Biochemist: The target is a bacterial response regulator receiver protein: MLMADDDVEDCMLATEAFEASGAAGAFSCVKDGIELMEYLSERVRSVAEELPGLILLDLNMPRKDGREALVEIKAEPALKHIPIVILTTSREGRDMTFTREAGANSFITKPDTFDEWVQIMKSLAQRWLAE

The starting binder is a nanobody, numbered sequentially along its chain: QVQLVESGGGLVQAGGSLRLSCAASRRTSDINVRAWFRQAPGKEREFVAKIWRRKGITTYGDSVKGRFTISRDNAEYLVYLQMDSLKPEDTAVYYCAAPEFGYGSGKTEGYDYWGQGTQVTVSS

Backbone model:
């Protein structure tokens, strides 16, 4: 599972919640859309490394934001199959509509408690990584 | 660097309450978490609680969840541990801790700054 988010605390929370969820596999975090695209491009070229089974994508990031990254990933034949779940503080209906139309699989508002973070990670792993 | 000083420990009867304080020597706006650990005689240090700086999200050890509450002041100097429904098993030296970098974990190795500890004794 790969998370793209410029908020260090949210990356740390997600990492701890993923571990606490008991889900199998690795959790990694990149800090913006540029690092996200670099991470994915390296794995497309590498036979030794696998693409992530799920991307958690924040919308508001520096240099390249999540909206731009979503469009680029879904436009790339080697990447467009990867499930993308928006995980963000945004509550705007325009963001929900745009990301759905651009190919996002779900839209989740970041939770306020650690127990909710753990439940989200468990649910995401069961839905997208177990199958 | 930062120095951490615990206070508020003491003797309390089972079922009682105590509030611990952890004072930092400076504003901790650059420190990602503040945590409480405890060590009972003959045991290893055990994670109790932590509070995440930016969002104020809290994490608890299983043995204290629902009974203990970690909180902080707005000035980022003080962190508190409210301990309710205390049991004799809660008797320990309680330590405040913080990482220099990162976010720590449920293990001591993730923390760089430690207070001297404050004794909590719960009598039956």
């Amino acid at each position: 599972m790969l998370m793209a988010d410029d908020d260090v605390e949210d990356c740390m929370l997600a990492t701890e919640a993923f571990e606490a969820s008991g889900a199998a596999g690795a959790f990694s975090c990149v800090k913006d859309g540029i690092e996200l695209m670099e991470y994915l491009s390296e794995r497309v070229r590498s036979v030794a490394e696998e693409l992530p089974g799920l991307i958690l994508l924040d919308l508001n990031m520096p240099r390249k934001d999540g909206r731009e990254a979503l469009v680029e990933i879904k436009a790339e034949p080697a990447l467009k199959h990867i499930p993308i779940v928006i995980l963000t503080t945004s509550r705007e209906g325009r963001d929900m509509t745009f990301t759905r139309e651009a190919g996002a699989n779900s839209f989740i508002t970041k939770p306020d408690t650690f127990d909710e973070w753990v439940q989200i990670m468990k649910s995401l792993a069961q839905r997208w990584l177990a199958e | 660097q930062v120095q951490l000083v615990e206070s508020g420990g003491g003797l309390v009867q089972a079922g009682g309450s105590l509030r611990l304080s952890c004072a930092a020597s400076r504003r901790t706006s650059d420190i990602n978490v503040r945590a409480w650990f405890r060590q009972a005689p003959g045991k290893e240090r055990e994670f109790v609680a932590k509070i995440w700086r930016r969002k104020g999200i809290t994490t608890y050890g299983d043995s204290v969840k629902g009974r203990f509450t970690i909180s902080r002041d707005n000035a980022e100097y003080l962190v508190y541990l409210q301990m309710d429904s205390l049991k004799p098993e809660d008797t320990a030296v309680y330590y405040c801790a913080a990482p220099e970098f990162g976010y720590g974990s449920g293990k001591t190795e993730g923390y760089d700054y430690w207070g001297q500890g404050t004794q909590v004794t719960v009598s039956s």

Where is the site?

Structural biologist: It is mostly helical, covering target residues from Asp7 to Glu19 and from Pro111 to Trp117. All structures and binding outcomes here are computed, with no experiment behind them.

Biochemist: Nanobody Arg53, in CDR2, has no assignable contacts because the starting design lacks a reliable pose. Is the predicted effect of p.Arg53Leu on affinity positive, negative, or null?

Structural biologist: Negative. The mutant cannot be placed reliably either, so contacts offer no explanation.

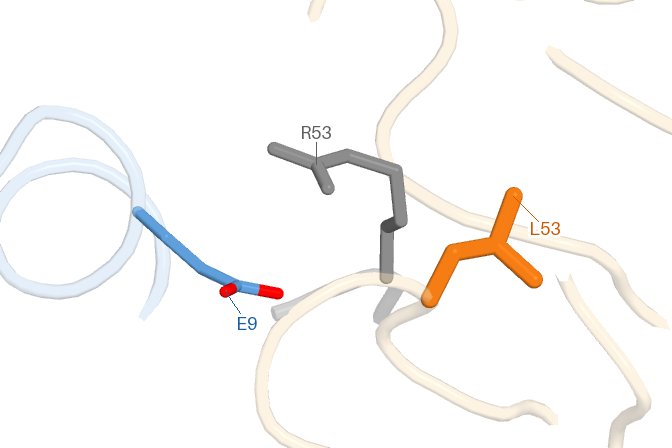
The p.Arg53Leu replacement, with the old side chain gray, the new one orange and target Glu9 blue. The close-ups each come from a single predicted structure, whose polar contacts are dashed; some don't hold up in repeat predictions, and the text doesn't count them.

Biochemist: Phe101, in CDR3, likewise has no defined partners. Is the p.Phe101Glu mutant expected to bind less well than the starting design?

Structural biologist: No, it is predicted to bind better, and it becomes the parent sequence, the best so far, on which we build. A pose emerges, though Glu101 makes no lasting target contact. It may act indirectly, through the loop's conformation.

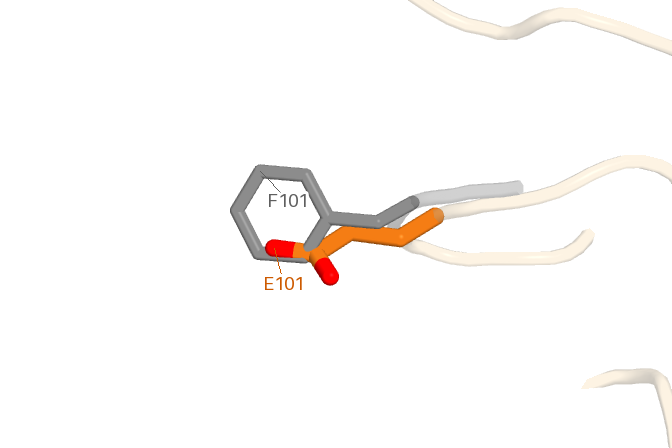
The p.Phe101Glu replacement, with no target residue close enough to draw.

Biochemist: The nanobody's Arg53 now has a backbone hydrogen bond to target Glu9. What's the likely effect of p.Arg53Thr?

Structural biologist: Likely a large loss in binding, with no dependable pose. Threonine branches close to the backbone and may distort this part of CDR2.

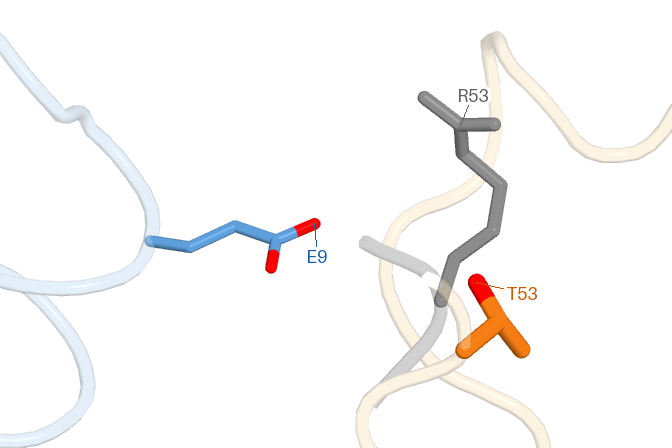
The p.Arg53Thr replacement beside target Glu9.

Biochemist: Its neighbor Arg54 forms a salt bridge with target Asp7 and a backbone hydrogen bond to Glu9. Does p.Arg54Leu raise predicted affinity, lower it, or neither?

Structural biologist: It lowers it, and the placement becomes uncertain. A branched, wholly nonpolar side chain may be a poor match for this acidic patch.

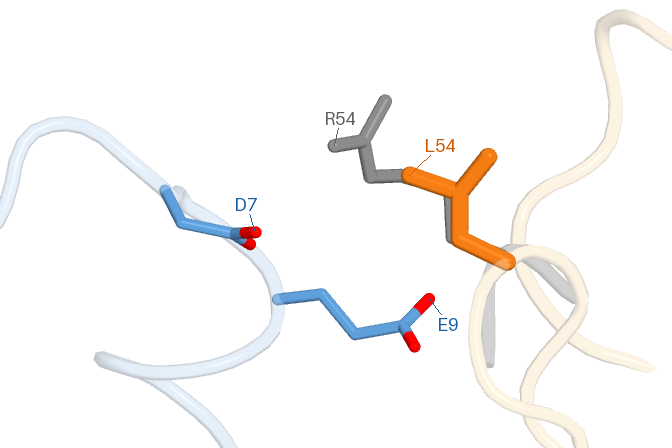
The p.Arg54Leu replacement with target Asp7 and Glu9.

Biochemist: Back at Arg53, with its backbone bond to target Glu9, is p.Arg53His predicted to bind less well than the parent sequence?

Structural biologist: Yes, less well, and without a clear pose. Leucine, threonine and histidine all fall short, so arginine's charge may help near this acidic surface even without a salt bridge.

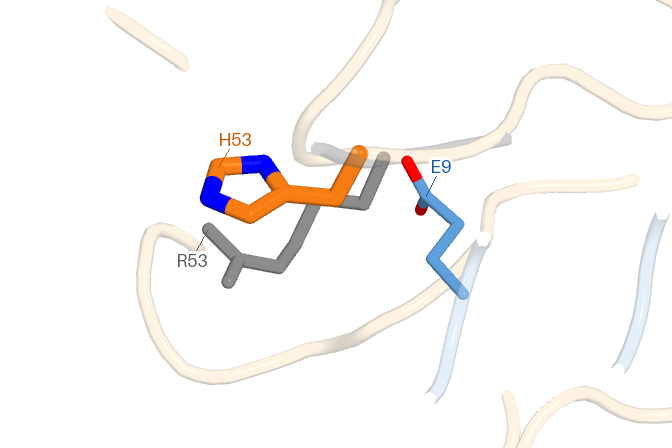
The p.Arg53His replacement near target Glu9.

Biochemist: Ile57 in CDR2 rests against target Leu13, Asp112 and Phe114. What should we expect from p.Ile57Val?

Structural biologist: Probably weaker binding, and the pose is no longer trustworthy. Valine is one carbon smaller and may not fill the space between the two target segments.

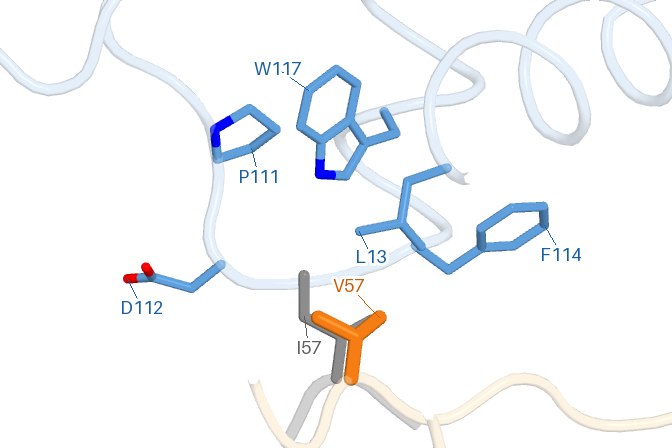
The p.Ile57Val replacement among target Leu13, Pro111, Asp112, Phe114 and Trp117.

Biochemist: Asn32 in CDR1 only grazes target Glu9. Is the modelled effect of p.Asn32His positive, negative, or null?

Structural biologist: Positive, so it joins the parent sequence. His32 hydrogen-bonds to target Glu9 and lies against Glu9 and Met12, plausibly because its ring offers both polar atoms and a packing surface. Nanobody Tyr103 also trades target Val8 for Thr15, Glu16 and a hydrogen bond to Glu19. Nanobody Trp52 and Thr59 lose contact with target Glu16 and Phe114, respectively.

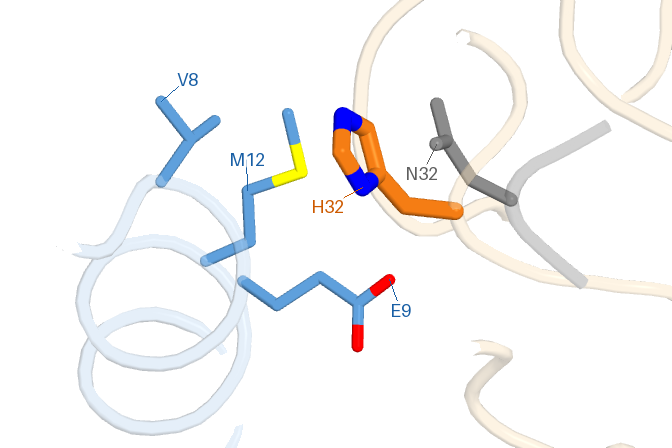
The p.Asn32His replacement with target Val8, Glu9 and Met12.

Biochemist: Lys50 in CDR2 makes a salt bridge with target Glu16. Does the p.Lys50Tyr mutant bind less well in the predictions?

Structural biologist: Yes, far less well, with no convincing placement. Tyrosine is neutral and bulky, so losing the charge pair is a likely cause, perhaps along with crowding.

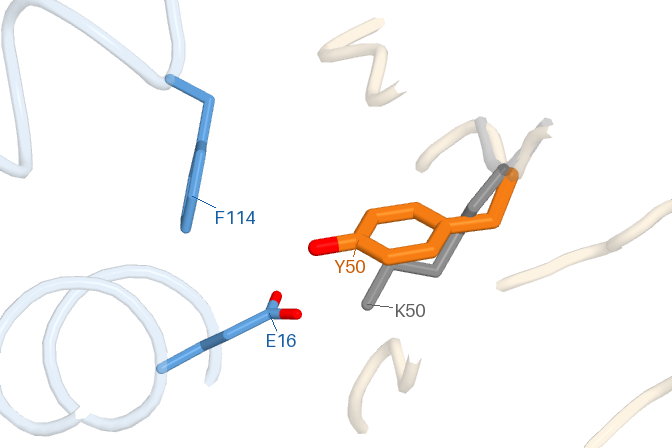
The p.Lys50Tyr mutant laid onto the earlier design's pose, with target Glu16 and Phe114.

Biochemist: Lys55, also in CDR2, forms salt bridges with target Asp7 and Asp10. What's the likely effect of p.Lys55Tyr?

Structural biologist: Likely a steep drop in binding, and the pose is unresolved. Lysine's flexible, charged side chain can serve two carboxylates at once, which a phenol presumably cannot match.

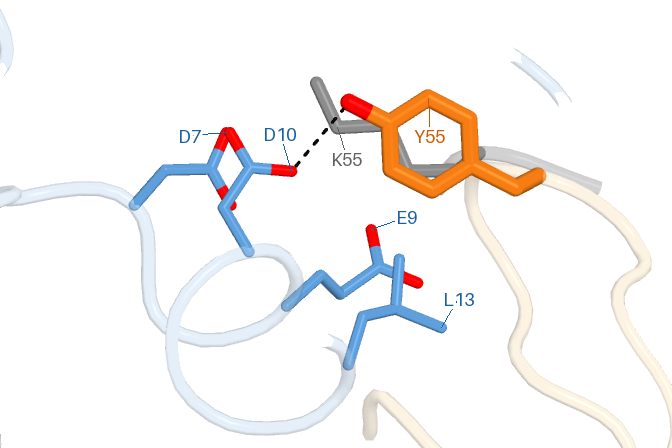
The p.Lys55Tyr replacement with target Asp7, Glu9, Asp10 and Leu13.

Biochemist: Gly106 in CDR3 has no consistent target partner. Is the computed effect of p.Gly106Glu positive, negative, or null?

Structural biologist: Essentially null, and the parent sequence keeps glycine. Glutamate finds no partner either, so it may simply face solvent.

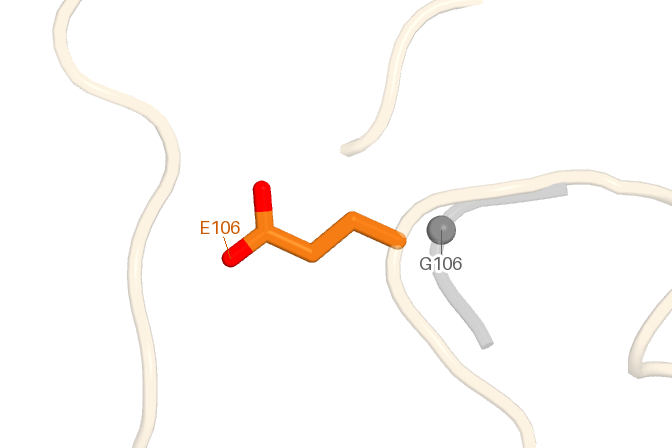
The p.Gly106Glu replacement, with no target residue within drawing range.

Biochemist: Trp52 in CDR2 lies across target Glu9, Met12 and Leu13. Is p.Trp52Val expected to bind less well than the parent sequence?

Structural biologist: Yes, less well, although valine touches the same residues. Elsewhere, nanobody Lys50 loses its bridge to target Glu16, and nanobody Tyr103 loses target Thr15 and Glu19. New contacts, including a bridge from nanobody Arg54 to target Glu9, apparently fail to compensate. The smaller side chain may let the interface shift.

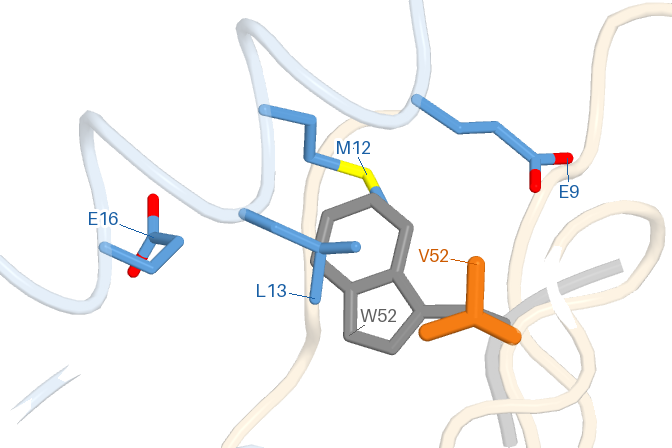
The p.Trp52Val replacement with target Glu9, Met12, Leu13 and Glu16.

Biochemist: So Trp52 stays, against target Glu9, Met12 and Leu13. What is p.Trp52Tyr likely to do?

Structural biologist: It brings a large predicted gain in binding and is carried forward. Tyr52 keeps that packing and adds a hydrogen bond to target Glu16. Nanobody Lys55 now also leans on target Glu9 and Leu13, and nanobody Thr59 regains target Phe114. A hydroxyl-tipped aromatic ring seems to suit a hydrophobic patch with an acidic rim.

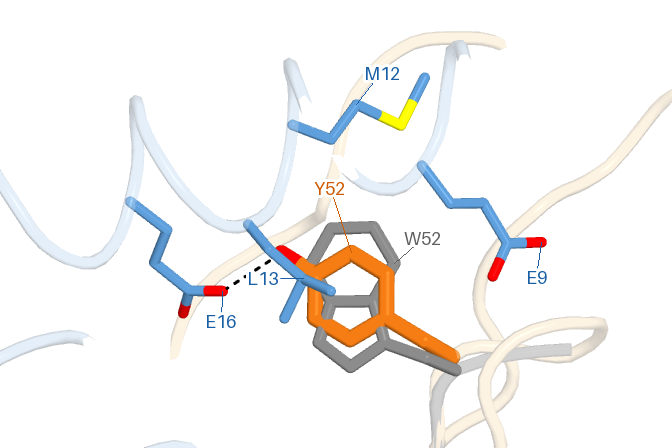
The p.Trp52Tyr replacement with target Glu9, Met12, Leu13 and Glu16.

Biochemist: Gly102 in CDR3 just brushes target Met12. Does p.Gly102Leu move predicted affinity up, down, or not at all?

Structural biologist: Sharply down. Leucine only skims target Val8 and Met12, while nanobody Tyr52 and Lys55 lose packing against target Glu9, and the lysine against Leu13 too. The loop may need glycine's small size or backbone freedom.

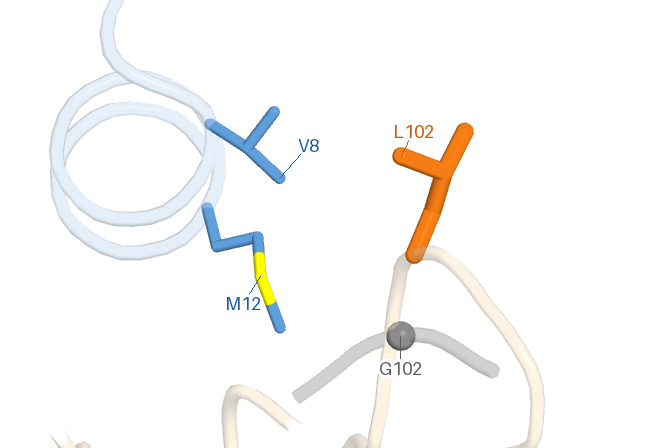
The p.Gly102Leu replacement near target Val8 and Met12.

Biochemist: Nanobody Tyr52 covers target Glu9, Met12 and Leu13 and hydrogen-bonds to Glu16. Is the p.Tyr52Leu mutant modelled as binding less well?

Structural biologist: Yes, much less well, and it has no credible pose. Leucine lacks both ring and hydroxyl, suggesting that hydrophobicity alone is insufficient here.

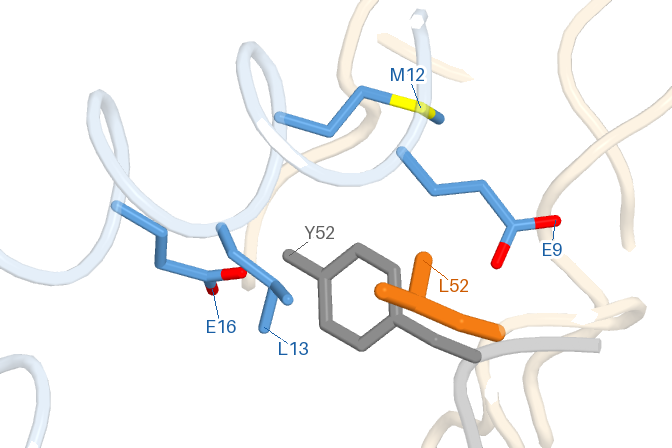
The p.Tyr52Leu replacement with target Glu9, Met12, Leu13 and Glu16.

Biochemist: Nanobody Tyr111, in CDR3, makes no persistent target contact. What's the likely effect of p.Tyr111Leu?

Structural biologist: Likely a large loss in binding, though leucine has no steady partner either. Nanobody Val33 gains target Met12, but nanobody Tyr52 and Arg54 lose packing against target Glu9, and nanobody Lys55 loses its bridge to target Asp7. Tyr111 may support the binding loops from within.

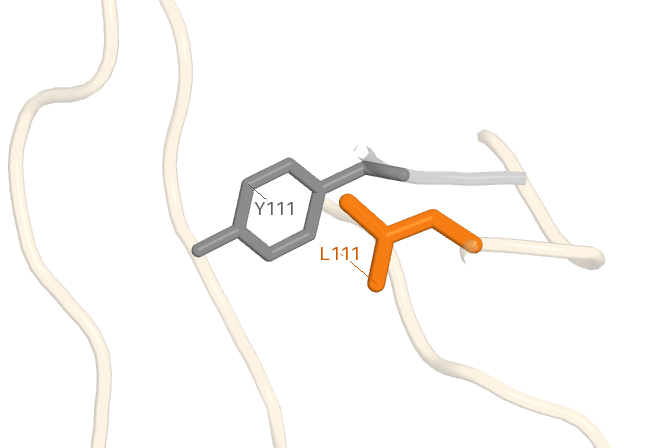
The p.Tyr111Leu replacement, with no target residue near enough to show.

Biochemist: Returning to Tyr52, with its packing and its hydrogen bond to target Glu16, is the predicted effect of p.Tyr52Ile positive, negative, or null?

Structural biologist: Strongly negative, leaving the placement in doubt. Valine, leucine and isoleucine each fare worse than the aromatic residue they replace, which points to a need for a broad, flat ring.

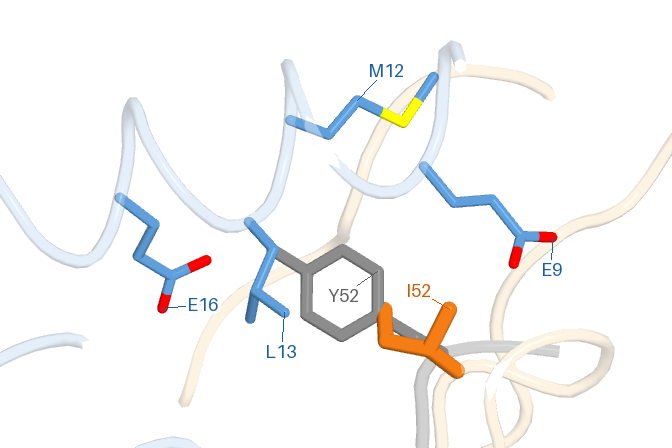
The p.Tyr52Ile replacement with target Glu9, Met12, Leu13 and Glu16.

Biochemist: Nanobody Arg54 bridges to target Asp7 and now packs against Glu9, besides making its backbone bond there. Is p.Arg54Tyr predicted to bind less well?

Structural biologist: No, about as well, though the parent sequence retains arginine. Tyrosine gives up the salt bridge but preserves both interactions with target Glu9, so the charge seems dispensable. Its ring and polar tip may fit where leucine does not, but that replacement sits in an earlier parent sequence.

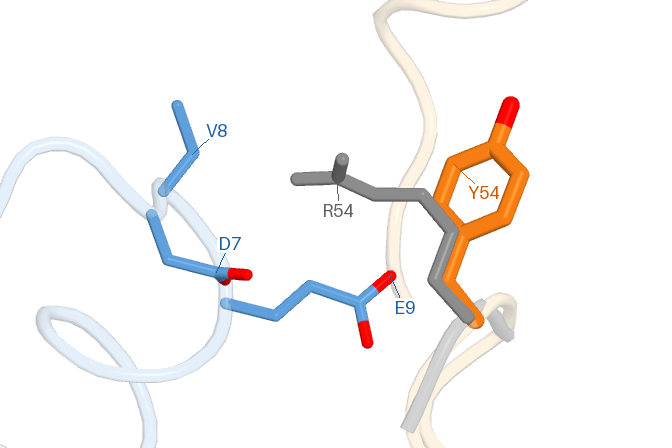
The p.Arg54Tyr replacement with target Asp7, Val8 and Glu9.

Biochemist: Nanobody Lys55 now bridges target Asp7 and Asp10, touches Glu9 and Leu13, and has a backbone hydrogen bond to Glu9. What should p.Lys55Tyr do in this parent sequence?

Structural biologist: Expect a large loss in binding. Tyrosine keeps the backbone bond, hydrogen-bonds to target Asp7 and lies against Asp7, Glu9 and Asp10, but the salt bridges are gone. Neutral contacts appear to be a poor substitute for charge here.

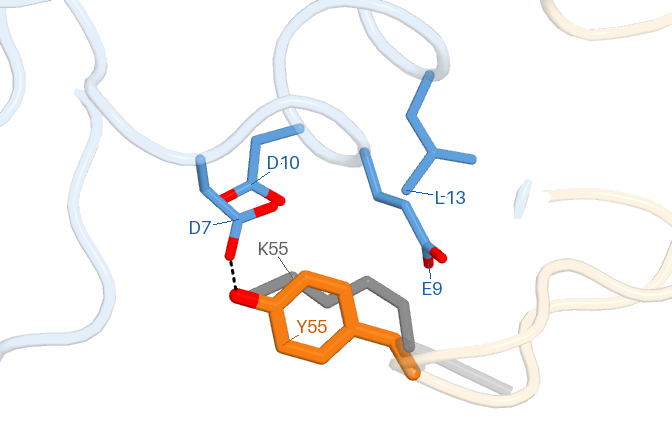
The p.Lys55Tyr replacement beside target Asp7, Glu9, Asp10 and Leu13.

Biochemist: Which design comes out best overall?

Structural biologist: The p.Asn32His/p.Trp52Tyr/p.Phe101Glu mutant. It is predicted to bind far better than the start, with moderate confidence in its interface. Its sequence is: QVQLVESGGGLVQAGGSLRLSCAASRRTSDIHVRAWFRQAPGKEREFVAKIYRRKGITTYGDSVKGRFTISRDNAEYLVYLQMDSLKPEDTAVYYCAAPEEGYGSGKTEGYDYWGQGTQVTVSS

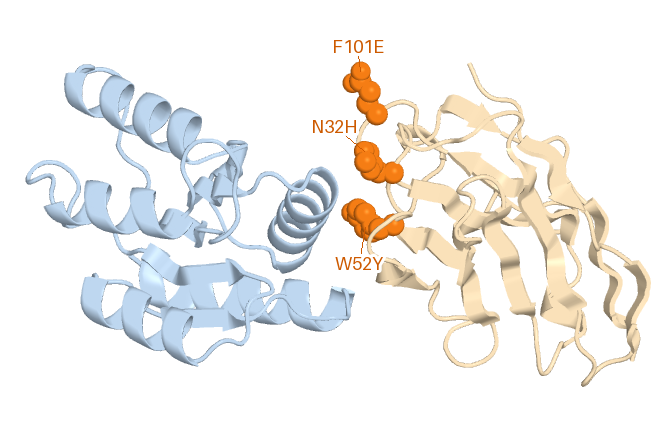
The whole complex, with the target pale blue, the nanobody pale orange and side chains that differ from the start as orange spheres.

Biochemist: What does this target want from a binder?

Structural biologist: The predictions favor an interface led by CDR2, with positive charges flanking hydrophobic packing. Nanobody Lys50 pairs with target Glu16, and nanobody Lys55 with target Asp7 and Asp10. Position 52 favors an aromatic ring, particularly tyrosine, over target Met12 and Leu13, while isoleucine at 57 spans target Leu13 and Phe114. From the other loops, His32 hydrogen-bonds to target Glu9, and Tyr103 to target Glu19.

In supporting nanobody positions, the predictions favor arginine at 53, glutamate at 101, glycine at 102 and tyrosine at 111, and they tolerate tyrosine at 54 and glutamate at 106. They argue against tyrosine in place of either lysine, aliphatic side chains at 52, leucine at 54, shortening 57, and assuming that a residue with little target contact is free to change.